Client: The target is phosphoglycerate mutase from Flavobacterium.

Target sequence: MTHNQPLNATTLFLIRHAEKLDDTKNTTLSAEGFERAEFWKNYFKDTKIDSFYSSGFQRARRTCQPMAFERDQQVNIYKNHQMDLKKIIEKKKGKTLLIVGHSNRIPTFINTLLGQEKYPEITEPEFGNLYIIKEIDGEISSQLIVPKKEENASV

Starting nanobody sequence: QVQLQESGGGLVQTGGSLRLSCKASGRPFSEMDMAWSRQAPGKQREFVASINWEDDSTYYSGSVKGRFTVSRDNAKETVYLQMNDLKPEDSAVYYCAALVLEDAGDIYILRRYWGRGTQVTVSS

Here is the predicted structure of the unmutated complex.
């Protein structure tokens, strides 16, 4: 028997929406933002993603739209700017998810899950952060990376 | 609930042009993001272009950028794909898609609906 991977590993990828066009309430992506959406599509091209989650804002939806569309997958829109990562992990055991959110929410979602203030609020124009949460047999780990243009997701 | 009907496919020579249309019905057209994809025999379906209902912003795959233009006519409830400078590698079945926000209780789902497709064949 050559089974190398735990069948119940749950993986969450969390990213901020890409660069926005302007400061209006429901603005779209800038030209740079569309390039970053393409970057994420290519970065995850060999990674199975079982579900996509996004806020309702178009800048968030359009950040994952290229890859979700190409995969013939729908996007789940979380309501009221709230997401309980513990409940998501419980519902989606053994699955891999991509979650697109906002600078003032993603660290809060993760810190609440971890029970500690590990990640600061994203207060700079940081659009390249990738937060990786893994749950294996009740144990949760987290890491933050900033992928380079020529890297692919290894997870 | 959403129905999509593509038209305008056919045979065209290399370097030629073709315009595809997709008529949408079943839900208000102003609530739909519209997109095009294509699938050649033996290959996976690939994204071609999309247009956002909120502000008509567009997005193109690298393989068609600069040659194809997506647009919409809300009065006719129709999305178009203008294909210029066609190449043999553009030969495929072209599918129209609609992305519609649906309320699913605790979340919304951005659901995708597909048309039946229209064949485009580019000869040398």
């Amino acid at each position: 028997m050559t089974h190398n991977q735990p069948l119940n590993a749950t993986t969450l990828f969390l990213i901020r929406h890409a660069e926005k066009l302007d400061d209006t309430k429901n603005t779209t992506l800038s030209a740079e933002g569309f390039e970053r959406a393409e970057f994420w599509k290519n970065y995850f091209k060999d990674t199975k993603i079982d579900s996509f989650y996004s806020s309702g804002f178009q800048r968030a939806r359009r950040t994952c739209q290229p890859m979700a569309f190409e995969r013939d997958q729908q996007v789940n829109i979380y309501k009221n700017h709230q997401m309980d990562l513990k409940k998501i992990i419980e519902k989606k055991k053994g699955k891999t998810l991509l979650i697109v959110g906002h600078s003032n929410r993603i660290p809060t979602f993760i810190n609440t899950l971890l029970g500690q203030e590990k990640y600061p609020e994203i207060t700079e124009p940081e659009f390249g952060n990738l937060y990786i949460i893994k749950e294996i047999d009740g144990e949760i780990s987290s890491q933050l990376i900033v992928p380079k243009k020529e890297e692919n997701a290894s997870v | 609930q959403v129905q999509l009907q593509e038209s305008g496919g056919g045979l065209v020579q290399t370097g030629g042009s073709l315009r595809l249309s997709c008529k949408a019905s079943g839900r208000p057209f102003s609530e739909m993001d519209m997109a095009w994809s294509r699938q050649a025999p033996g290959k996976q379906r690939e994204f071609v272009a999309s247009i956002n209902w909120e502000d008509d912003s567009t997005y193109y795959s690298g393989s068609v950028k600069g040659r194809f233009t997506v647009s919409r006519d809300n009065a006719k409830e129709t999305v178009y794909l203008q294909m210029n400078d066609l190449k043999p590698e553009d030969s495929a079945v072209y599918y129209c898609a609609a992305l519609v926000l649906e309320d699913a209780g605790d979340i919304y789902i951005l659901r995708r609906y597909w048309g039946r497709g229209t064949q485009v064949t580019v000869s040398s």

Consultant: Every structure and outcome here is a computational prediction, and none comes from an assay.

Client: Numbering sequentially along each chain, the first mutant changes binder Asp103 to Pro. This CDR3 aspartate forms a salt bridge with target Lys79. What happens?

Consultant: It underperforms in silico, so the starting design remains the current lead. The mutant cannot be placed reliably on the target, leaving its contacts unknown. Proline removes the charge and restricts the backbone, and either could be responsible.

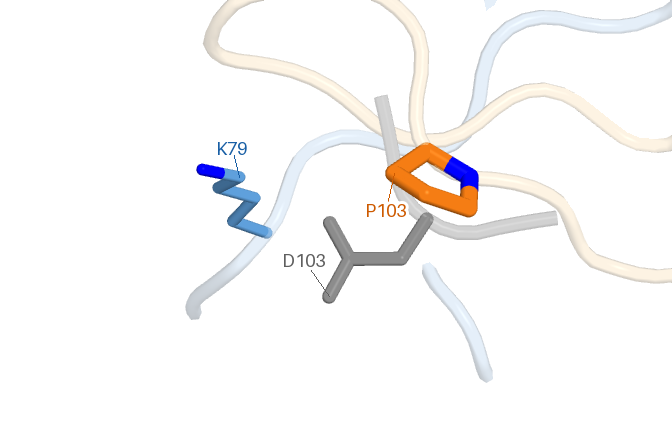
Binder Asp103 to Pro beside target Lys79, with the old side chain gray, the new one orange and the target blue. Only one of the repeated predictions is pictured each time, with dashes for its possible hydrogen bonds; the text follows the consensus of the predictions, so the two can differ.

Client: What about binder Tyr108 to Leu? This CDR3 tyrosine rests against target Ile77 and Lys79, and its backbone hydrogen-bonds to that of Ile77.

Consultant: Predicted affinity falls, and Tyr108 stays. Again there is no dependable model of the complex, but leucine may be too small to replace the broad ring.

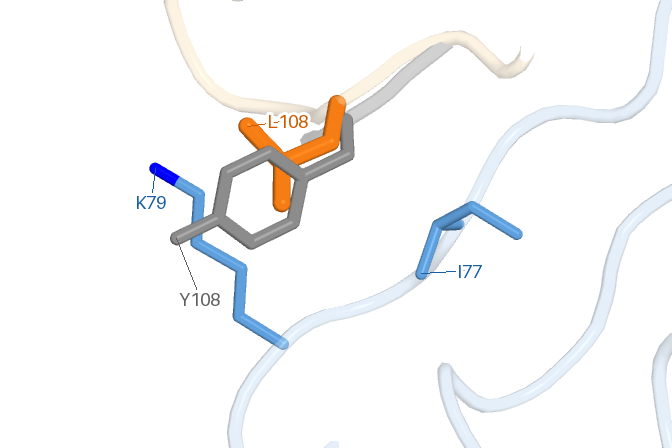
Binder Tyr108 to Leu, with target Ile77 and Lys79.

Client: In CDR1, binder Asp33 makes no consistent contact with the target. How does Asp33 to Glu fare?

Consultant: Predicted affinity rises sharply, making this the current lead. Glu33 forms salt bridges with target Arg61 and Arg62 and a hydrogen bond with Gln65. The extra methylene probably brings the carboxylate within reach of this positive helical patch. Elsewhere, binder Arg111 gains a hydrogen bond to target Gln74, while binder Trp114 stops packing against target Asp72.

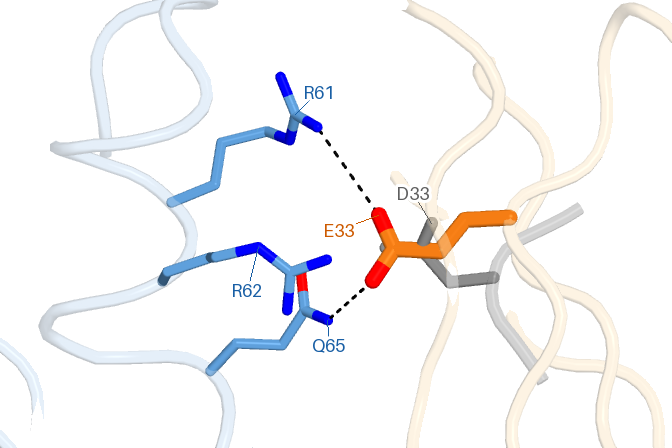
Binder Asp33 to Glu, with target Arg61, Arg62 and Gln65.

Client: And binder Arg111 to Tyr, at the CDR3 position now bonded to target Gln74?

Consultant: That is predicted to impair binding, so it is dropped. Tyrosine lies against Gln74 without the hydrogen bond, suggesting that packing does not compensate for arginine's polar contact or charge.

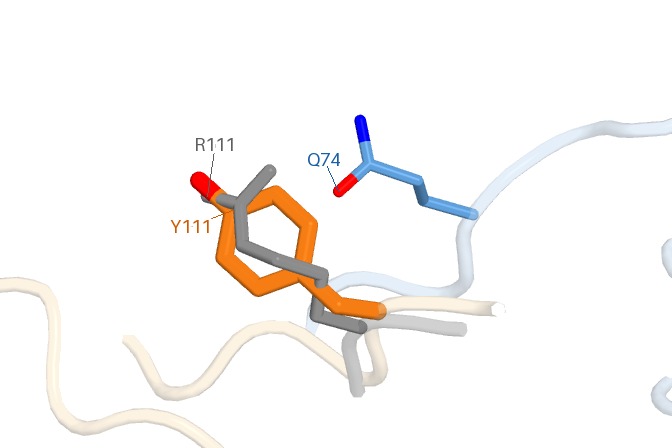
Binder Arg111 to Tyr, with target Gln74.

Client: Returning to the ring that covers target Ile77 and Lys79, what does binder Tyr108 to Lys do?

Consultant: It underperforms the current lead in silico and is set aside. Lysine keeps the backbone bond and both packing partners, and binder Leu99 gains contact with target Phe69, so the contacts alone don't explain the decline. A flexible chain may pack less well than a ring, and its charge may repel Lys79.

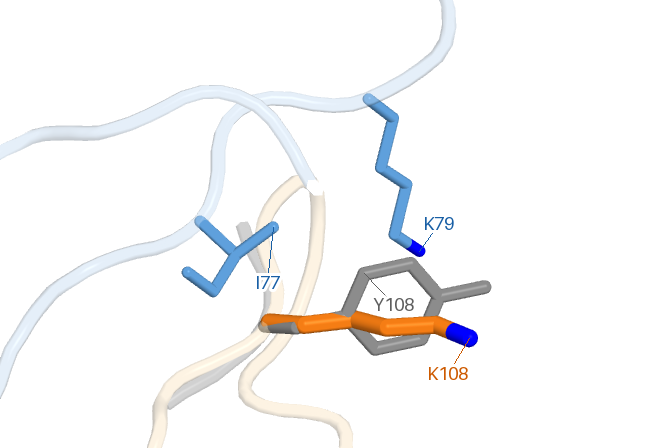
Binder Tyr108 to Lys, with target Ile77 and Lys79.

Client: Binder Arg112, in CDR3, touches target Phe69 and Asp72, forms a salt bridge with Asp72, and hydrogen-bonds to the backbones of Asp72 and Gln73. What comes of Arg112 to Ile?

Consultant: It is predicted to improve binding greatly and joins Glu33 in the current lead. Ile112 still packs against Phe69 and Asp72, without the polar bonds. Binder framework residue Arg45 now meets target Glu70 and bonds to its backbone, while binder Arg111 loses its bond to target Gln74. A compact hydrophobic side chain may suit the edge of Phe69 better and let the framework settle closer.

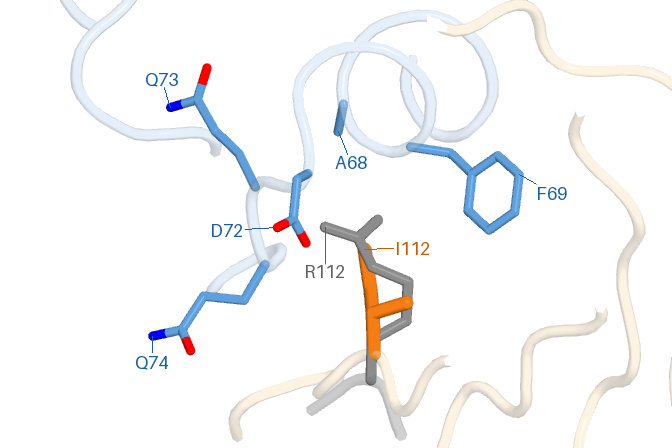
Binder Arg112 to Ile, with target Ala68, Phe69, Asp72, Gln73 and Gln74.

Client: How about binder Asp106 to Asn, in CDR3, where the aspartate only grazes target Lys79?

Consultant: Predicted affinity is about the same, and Asp106 stays. Asparagine is just as peripheral, which may be why the charge matters little. Binder Ile107 gains packing with target Tyr53 and Ile77, while the links from binder Glu33 to target Arg61 and binder Asn52 to target Gln58 disappear.

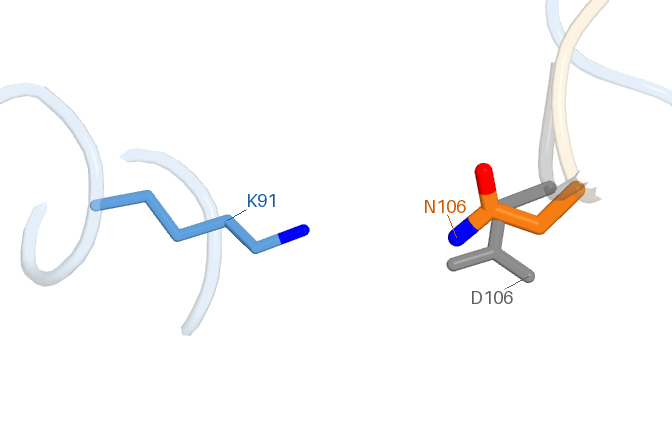
Binder Asp106 to Asn, with target Lys91.

Client: In CDR2, binder Tyr59 sits against target Phe34 and Pro66 and hydrogen-bonds to Glu38. What follows from Tyr59 to Thr?

Consultant: Predicted affinity falls, so the current lead stands. Threonine keeps Phe34 and bonds to target Arg62, but loses Pro66 and Glu38. Binder Arg45 also loses its bond to target Glu70. Threonine is probably too short to span this helical surface.

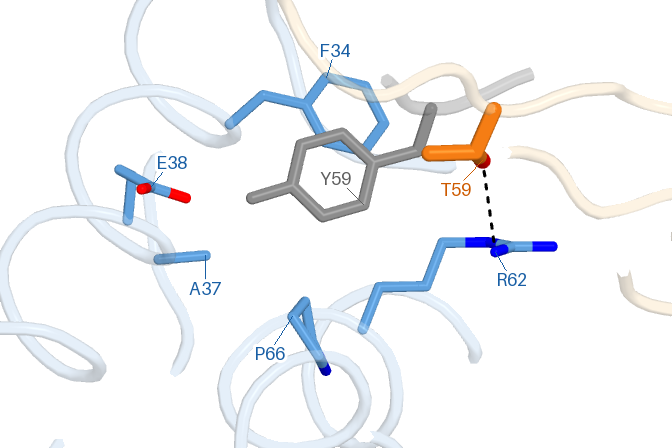
Binder Tyr59 to Thr, with target Phe34, Glu38, Arg62 and Pro66.

Client: Binder Glu33 engages target Arg61, Arg62 and Gln65. What is the effect of Glu33 to Val?

Consultant: The mutant underperforms in silico, and glutamate is retained. Valine finds no lasting partner on the target. Binder Asn52 picks up contacts with target Arg62, and binder Glu54 loses its bond to target Asn26. Taken with aspartate, this suggests the position needs both length and negative charge.

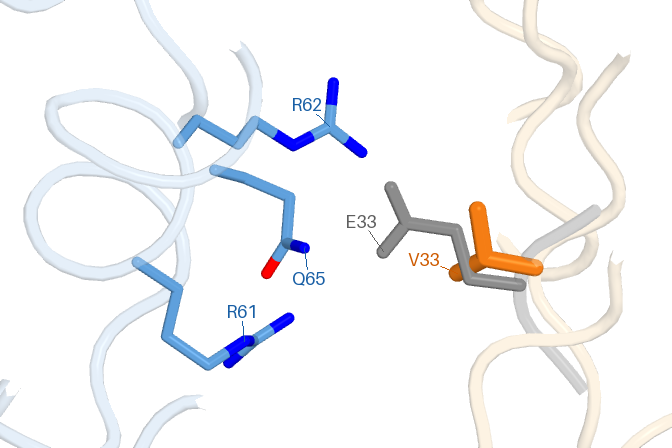
Binder Glu33 to Val, with target Arg61, Arg62 and Gln65.

Client: What about binder Leu99 to Trp? That CDR3 leucine nestles against target Gln65 and Phe69.

Consultant: The two are roughly level in silico, so leucine stays. Tryptophan keeps both partners and adds target Ala68 and Val75. The cost of accommodating its bulk may cancel the extra packing.

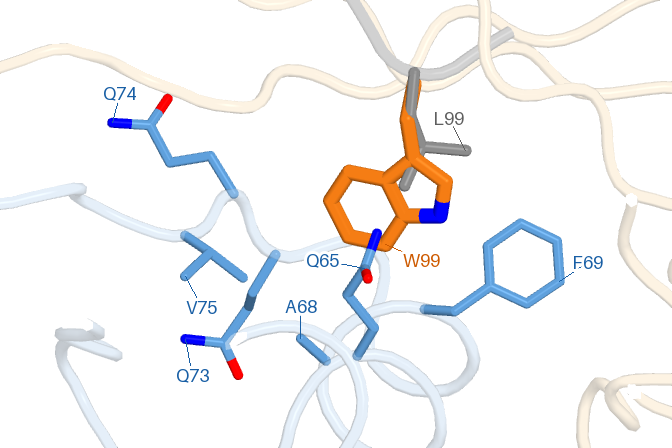
Binder Leu99 to Trp, with target Gln65, Ala68, Phe69 and Val75.

Client: Binder Glu54, in CDR2, has a hydrogen bond to target Asn26 and a salt bridge with Arg61. How does Glu54 to Asp compare?

Consultant: Predicted binding hardly moves, and the change is not kept. The shorter aspartate loses the salt bridge and only brushes Asn26. Those interactions apparently contribute little, perhaps because water competes for them.

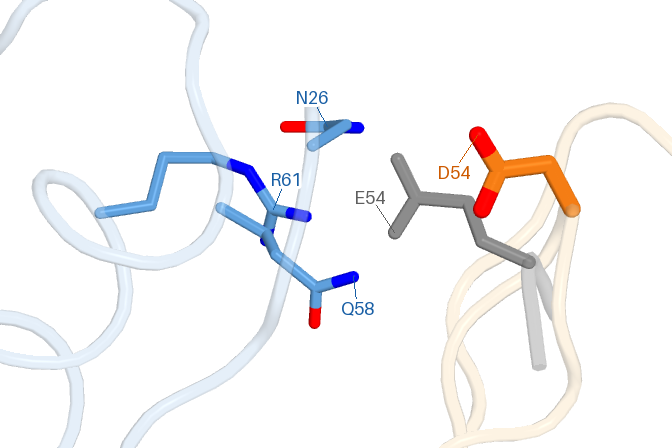
Binder Glu54 to Asp, with target Asn26, Gln58 and Arg61.

Client: And binder Tyr59 to Gln, replacing the tyrosine that contacts target Phe34, Glu38 and Pro66?

Consultant: This mutant outperforms in silico and becomes the current lead. Glutamine gives up Glu38 but keeps Phe34 and Pro66. It also lies along target Arg62, hydrogen-bonding to both its side chain and its backbone. It seems to combine the reach that threonine lacks with an amide well placed for Arg62.

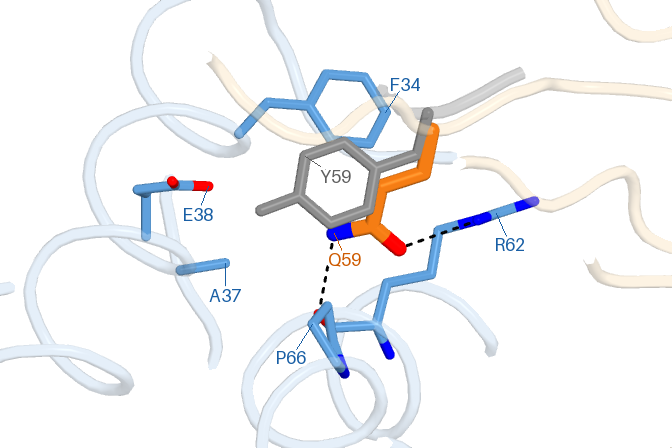
Binder Tyr59 to Gln, with target Phe34, Glu38, Arg62 and Pro66.

Client: Binder Ile109, in CDR3, leans on target Gln74. What does Ile109 to Tyr do?

Consultant: Predicted affinity holds steady, and isoleucine remains. Tyrosine touches the same residue, so the larger ring appears to offer nothing extra. Binder Ile107 gains contact with target Tyr53 and Ile77, and binder Leu110 with Ile77, without evident benefit.

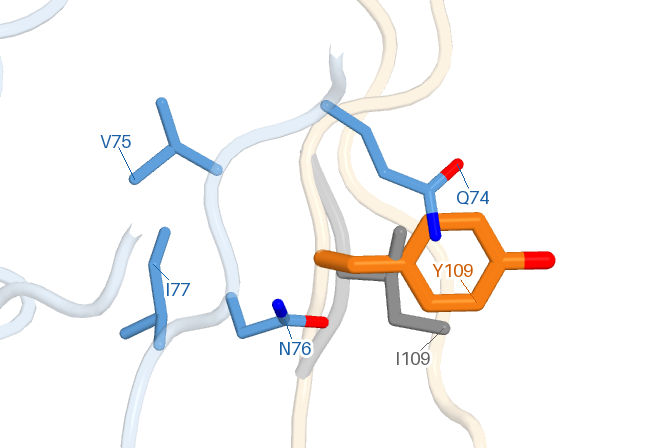
Binder Ile109 to Tyr, with target Gln74, Val75, Asn76 and Ile77.

Client: How about binder Ser57 to Thr? This CDR2 serine touches target Thr28 and hydrogen-bonds to Gln58 and Arg62, also bonding to Arg62 through its own backbone.

Consultant: It makes no clear difference in silico, so serine stays. Threonine preserves all those contacts, probably because it also carries a hydroxyl, though binder Ser50 loses its bond to target Arg62.

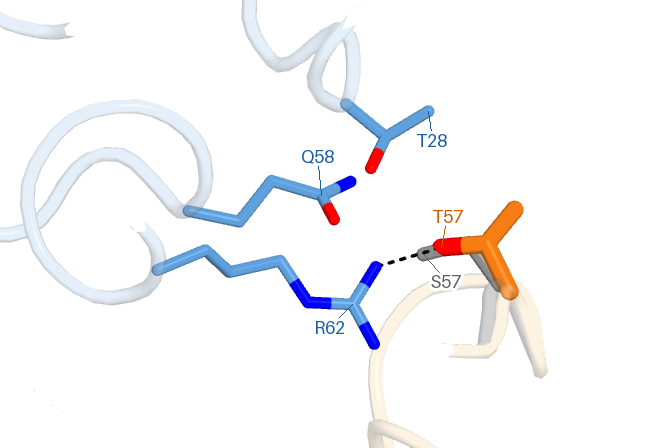
Binder Ser57 to Thr, with target Thr28, Gln58 and Arg62.

Client: What of binder Leu99 to Ile, where leucine contacts target Gln65 and Phe69?

Consultant: Predicted affinity is essentially unchanged, and the current lead stands. Isoleucine keeps both partners, suggesting that several hydrophobic shapes serve here. Binder Ile107 gains packing with target Tyr53 and Ile77, and binder Leu110 with target Arg61, while binder Glu33 loses its salt bridge to Arg61.

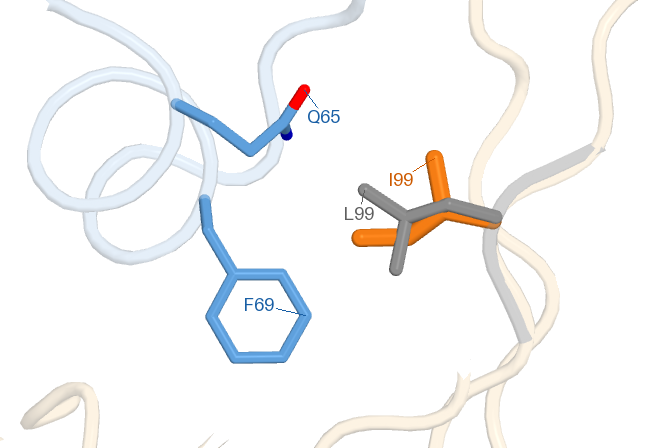
Binder Leu99 to Ile, with target Gln65 and Phe69.

Client: Which design is best overall?

Consultant: The one combining Asp33 to Glu, Arg112 to Ile and Tyr59 to Gln. It far outperforms the starting design in silico, and its interface is modelled with confidence.

Final sequence: QVQLQESGGGLVQTGGSLRLSCKASGRPFSEMEMAWSRQAPGKQREFVASINWEDDSTQYSGSVKGRFTVSRDNAKETVYLQMNDLKPEDSAVYYCAALVLEDAGDIYILRIYWGRGTQVTVSS

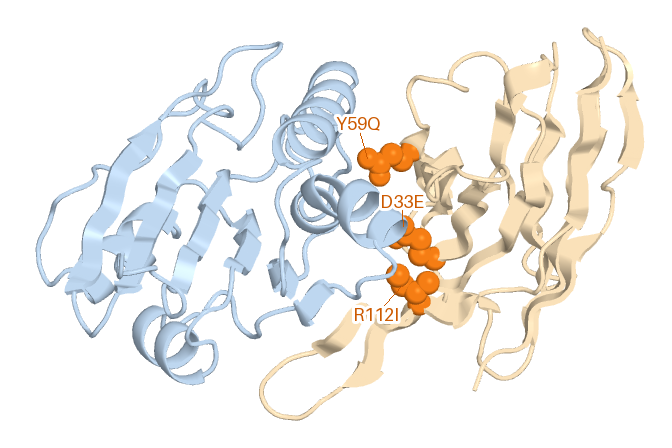
The whole final complex, with the target pale blue, the binder pale orange and the side chains that differ from the start as orange spheres.

Client: So what does this target want from a binder?

Consultant: Around target Arg61 and Arg62, the predictions favor polar side chains with enough reach. That means glutamate at binder position 33, which retains its Arg61 salt bridge in the final model, and glutamine at 59, spanning target Phe34, Arg62 and Pro66.

Around target Phe69, they favor hydrophobic packing, with binder Ile112 joining Phe47, Leu99 and Trp114. Along the target strand, binder Tyr108 and Leu110 pair backbones with Ile77 and Val75, while binder Asp103 meets target Lys79.

The predictions argue against proline at binder position 103, leucine or lysine at 108, tyrosine at 111, arginine at 112, and short side chains at 33 or 59. Positions 54, 57, 99, 106 and 109 tolerate the changes tried without gaining from them, so neither added bulk nor a salt bridge guarantees higher predicted affinity.